Q: An arginine juts from a helix of the target, beside a nonpolar patch, and meets the starting binder through hydrogen bonds and a salt bridge. The target is a protein kinase domain-containing protein from Streptosporangiales, possibly just one domain of it, and the design is a 65-residue minibinder.

Target: MGDQHKGETLTEFVRAGGPLSGAALHRLALGSAAAMARMHAHGVTGLRLTPDNVALGTRGQVLVGVQGSPGRGGPAGDVRDWAELVRYASGPGTLPHPLRGVVERCRRPEPAARPSAAHVVRVLLDHTMATAVASVDDLLRK

Starting binder: MKEWLAQAISSLSDVSPEDLKKIRRIFRESGGFTRSTKREIFFILTSNYSIDEKIDFLEAIIFSA

How do they fit together?

A: That arginine is the target's R122. The binder's third and fourth helices lie against nearby target helices, and the loop joining them reaches the target's R59. Every structure and outcome here is computed, with nothing measured. Each variant is built on and compared with the incumbent, the best design so far.

Q: Is swapping the binder's S to P at position 50 an improvement or a regression?

A: A predicted regression. The loop residue S50 hydrogen-bonds to the backbone of the target's R59, while proline, lacking a donor, only grazes R27 and R59. The binder's E59 also loses its salt bridge to the target's R38. New packing on the target's L125 and L140 apparently fails to compensate.

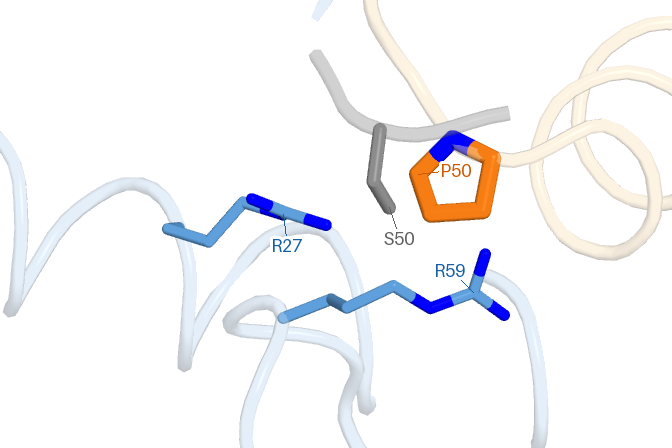
S to P at position 50 near the target's R27 and R59, with the old side chain gray, the new one orange and target residues blue. Dashes in these pictures mark polar contacts in a single prediction; a bond that most other predictions lack is treated as absent in the text.

Q: Does F to Q at position 57 make the binder bind better?

A: No, it is predicted to bind far worse. F57, on the fourth helix, rests against the target's L30 and A34. With glutamine, no reliable complex emerges, suggesting that a polar amide cannot replace a ring on this greasy surface.

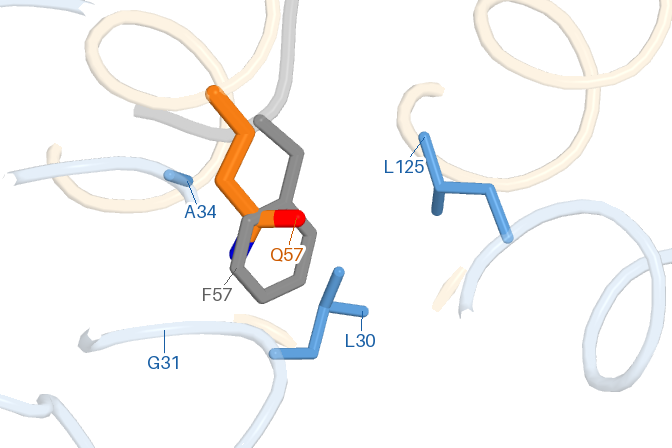
F to Q at position 57, with the target's L30, G31, A34 and L125.

Q: Is A to G at position 60 harmful or helpful?

A: Very harmful, by prediction. The binder's A60 fits against the target's A34 and V121, and the glycine variant has no dependable placement. Removing the methyl group probably leaves a gap and may loosen the fourth helix.

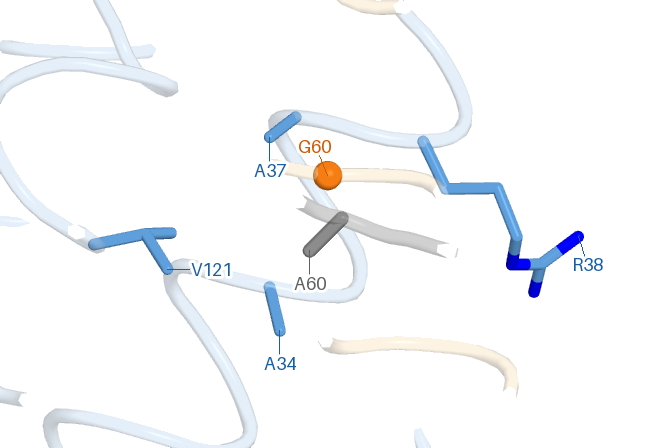
A to G at position 60, with the target's A34, A37, R38 and V121.

Q: Would F to L at position 43 make binding worse or better?

A: Worse, in the model. From the third helix, F43 spans the target's L125, T128 and M129. Leucine keeps only M129, so being nonpolar seems insufficient without the ring's reach. The binder's R35 also ends up near a like charge, the target's R141.

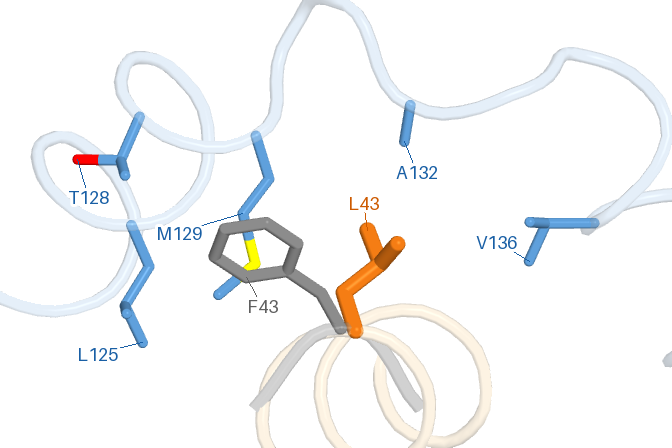
F to L at position 43, with the target's L125, T128, M129, A132 and V136.

Q: Take E to P at position 3, F to K at position 42 and Y to E at position 49 together. Improvement or regression?

A: A large predicted regression, leaving the binder's placement uncertain. Its E3 and F42 have no stable target contacts beforehand, and Y49 just brushes the target's R27, L30 and T128. Proline could disturb the first helix, or trading rings for charges could disrupt packing, but no single swap can be blamed.

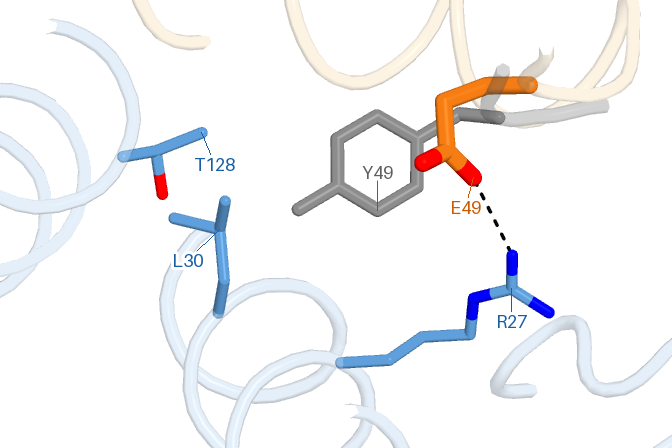
Y to E at position 49, with the target's R27, L30 and T128.

Q: Do S to K at position 13, I to V at position 62 and A to Q at position 65 improve binding?

A: Yes, predicted binding goes up, and this becomes the incumbent. Positions 13 and 62 make no lasting target contact before or after, and the new Q65 only skims the target's R122. The binder's D52 gains packing on the target's R59 and Q61, while its I61 loses a backbone hydrogen bond to R122. These shifts do not clearly explain the gain or single out a swap.

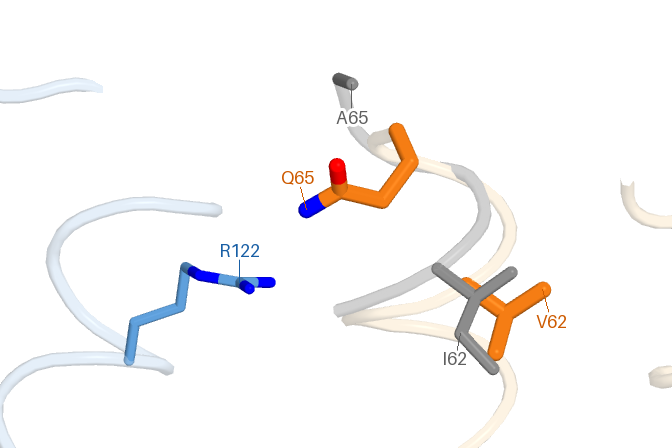
A to Q at position 65 and I to V at position 62, with the target's R122.

Q: Are F to W at position 43, E to Q at position 53 and A to V at position 60 harmful or helpful together?

A: Very harmful, the prediction says. Tryptophan keeps the target's T128 and M129 but loses L125. Glutamine gives up E53's salt bridge to the target's R27. Valine trades the target's A34 for A37 and A118, keeping V121. Despite new hydrogen bonds to R122, the binder's S50 lets go of the target's R59 backbone. The bulkier side chains may shift the fit, though their effects cannot be separated from the lost charge.

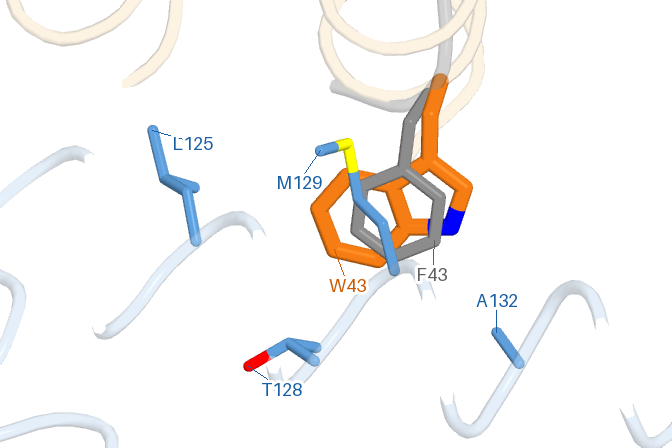
F to W at position 43, with the target's L125, T128, M129 and A132.

Q: Would F to Y at position 43, E to S at position 53 and F to Y at position 57 make it worse or better?

A: Far worse, as modelled, with no trustworthy arrangement of the complex. Serine cannot reproduce the salt bridge from the binder's E53 to the target's R27, and both rings gain a hydroxyl near nonpolar surface. Which change matters is unresolved by this variant.

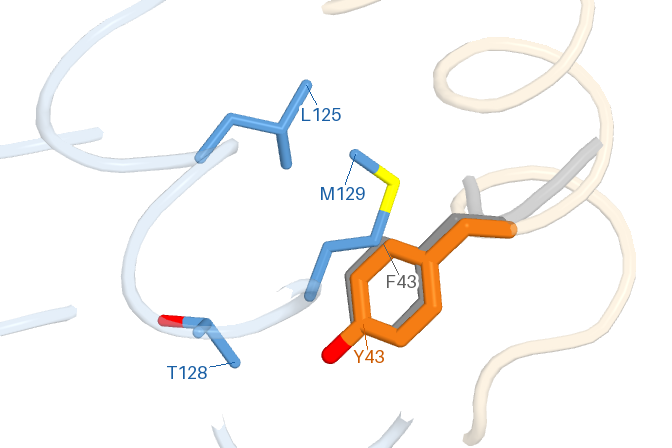
F to Y at position 43, overlaid on the earlier design's pose, with the target's L125, T128 and M129.

Q: Is I to A at position 51 an improvement or a regression?

A: A computed regression. Either residue only grazes the target's R59, but with alanine the neighboring S50 loses its hydrogen bond there, and both S50 and D52 stop packing on that arginine. I51, at the start of the fourth helix, may hold its neighbors in position.

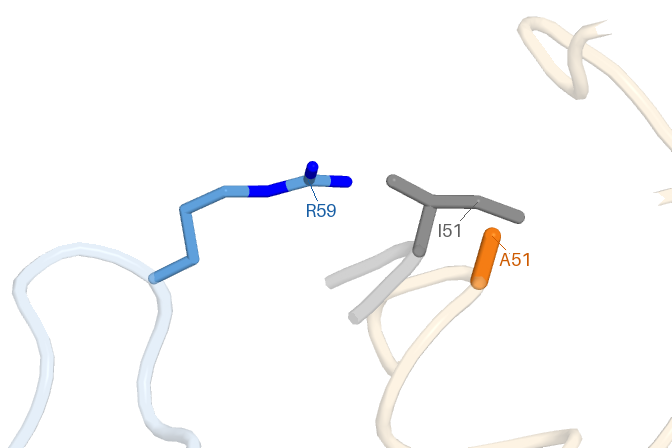
I to A at position 51, with the target's R59.

Q: Does combining E to Q at position 40, D to N at position 52 and F to S at position 57 strengthen binding?

A: No, expected binding falls sharply. Q40 hydrogen-bonds to the target's R122 and D126, removing a likely repulsion from D126 but surrendering the R122 salt bridge and nearby packing. N52 loses the salt bridge to the target's R59, and S57 leaves L30 and scarcely reaches A34. Any of these losses could contribute.

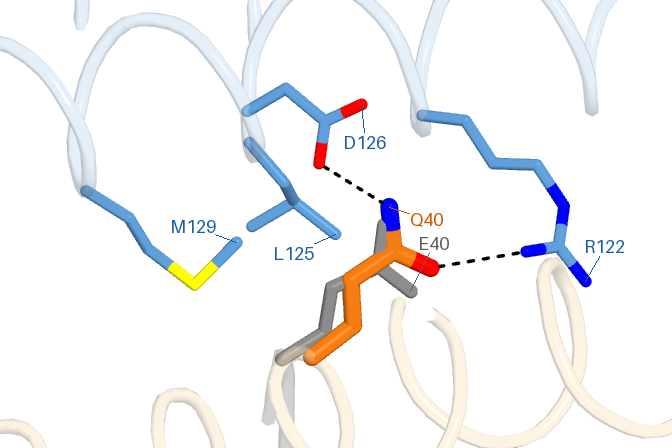
E to Q at position 40, with the target's R122, L125, D126 and M129.

Q: Harmful or helpful: R to A at position 39, E to N at position 53 and F to Q at position 57?

A: Very harmful in the prediction, which finds no convincing binding position. The swaps remove side chains that meet the target's M129, R27, and L30 and A34, respectively. Glutamine at 57 has a similar result alone, so this says little about the other two.

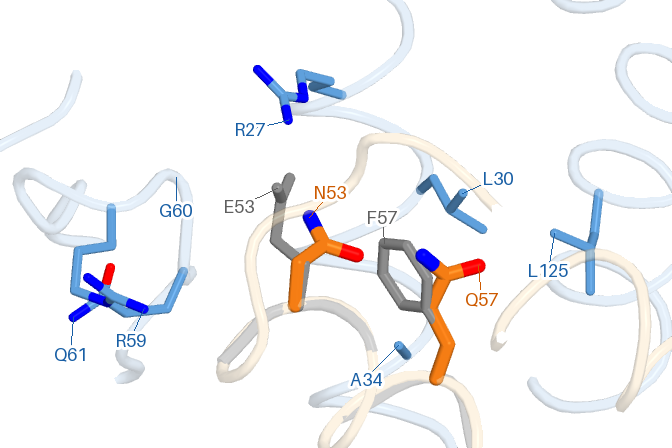
F to Q at position 57 and E to N at position 53, overlaid on the earlier design's pose, with target residues including R27, L30, A34 and G60.

Q: Would F to Y at position 57 alone make binding worse or better?

A: Better, by prediction, and it joins the incumbent. Tyrosine keeps the ring against the target's L30 and A34. Elsewhere, the binder's R35 gains a salt bridge to D137, its R39 packs on V136 and its Y49 hydrogen-bonds to H26, although its E40 leaves L125. No partner for the new hydroxyl is evident, so the benefit may come from a subtle reseating. The earlier setback involving this tyrosine probably owes more to the accompanying swaps.

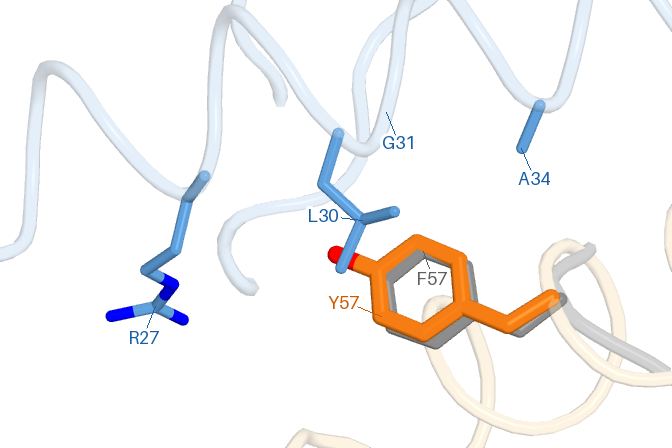
F to Y at position 57, with the target's R27, L30, G31 and A34.

Q: Are S to P at position 50, Y to F at position 57 and F to A at position 63 an improvement or a regression?

A: A modelled regression. Proline drops the hydrogen bond to the target's R59, and alanine gives up F63's packing on the target's H42. F57 still covers L30 and A34 and adds L125, but the recently gained links to the target's D137 and H26 disappear. The blame cannot be apportioned.

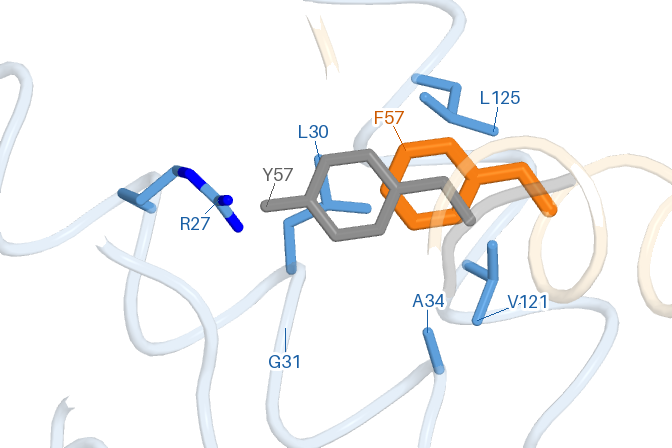
Y to F at position 57, with the target's R27, L30, G31, A34, V121 and L125.

Q: Does S to P at position 50, alone on this incumbent, improve binding?

A: No, it is predicted to bind far worse. The hydrogen bond and packing on the target's R59 go, as do the links to D137 and H26 and the contact of the binder's F43 with L125. Serine seems to anchor the loop. The contacts do not explain why proline costs more alone than in the preceding combination.

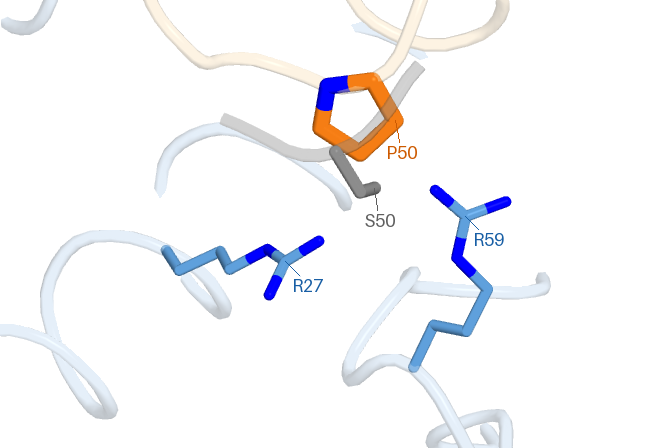
S to P at position 50, with the target's R27 and R59.

Q: Is W to F at position 4 harmful or helpful?

A: Harmful, according to the model. On the first helix, W4 hardly reaches the target's L140, whereas phenylalanine packs on it. However, the binder's F63 loses the target's H42. Tryptophan may support the binder's own fold, something a new contact need not make up for.

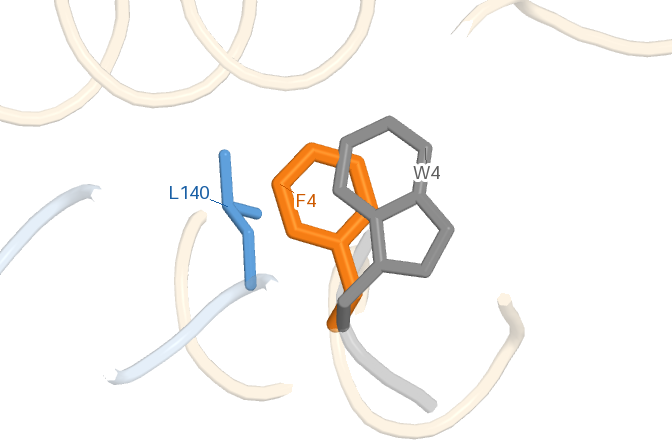
W to F at position 4, with the target's L140.

Q: Would K to R at position 22 make binding worse or better?

A: Neither, by prediction, so the incumbent stays. This second-helix position has no consistent target contact with either residue, and the swap preserves its positive charge.

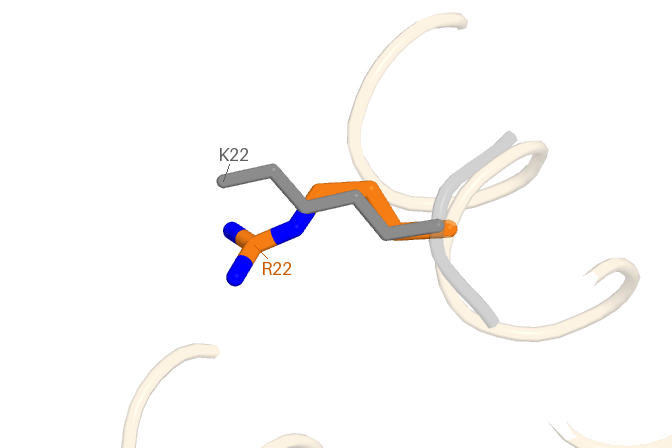
K to R at position 22, with no target residue close enough to draw.

Q: Is Y to Q at position 57 an improvement or a regression?

A: A large predicted regression. Without the ring against the target's L30 and A34, no credible complex forms in the model. This echoes the earlier glutamine swap and suggests that aromatic packing matters more here than a polar tip.

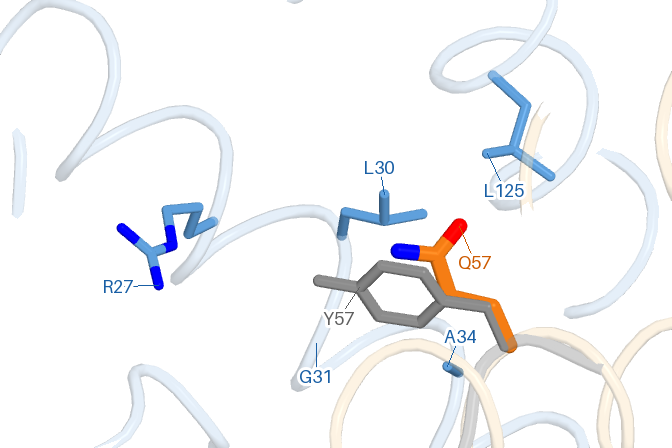
Y to Q at position 57, overlaid on the earlier design's pose, with the target's R27, L30, G31, A34 and L125.

Q: Which design comes out best overall?

A: The one carrying K13, Y57, V62 and Q65. It is predicted to bind far better than the start, with a confidently modelled interface.

Its sequence: MKEWLAQAISSLKDVSPEDLKKIRRIFRESGGFTRSTKREIFFILTSNYSIDEKIDYLEAIVFSQ

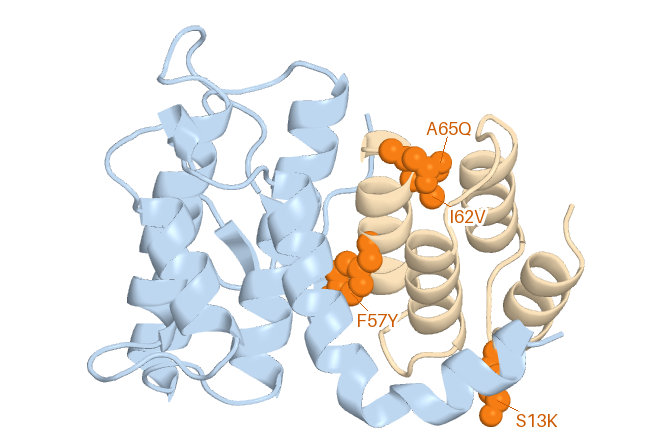
The final complex, with the target pale blue, the binder pale orange and side chains that differ from the start as orange spheres.

Q: What does this target want from a binder?

A: The predictions favor a closely fitted nonpolar center. That means an aromatic ring at binder position 57, preferably tyrosine, on the target's L30 and A34, alanine at 60 against A34 and V121, and phenylalanine at 43 across L125, T128 and M129. The binder's I44 and I61 add packing on L125.

Around that center, the binder's acidic E40, D52, E53 and E59 pair with the target's R122, R59, R27 and R38, respectively, though none is changed in isolation. The predictions also favor serine at 50 for the hydrogen bond to the target's backbone, and keeping I51 and W4 despite their slight direct contact.

They count against glutamine at 57, glycine at 60, leucine at 43 and proline at 50, and suggest caution with any combination that strips the acidic side chains facing the target's arginines.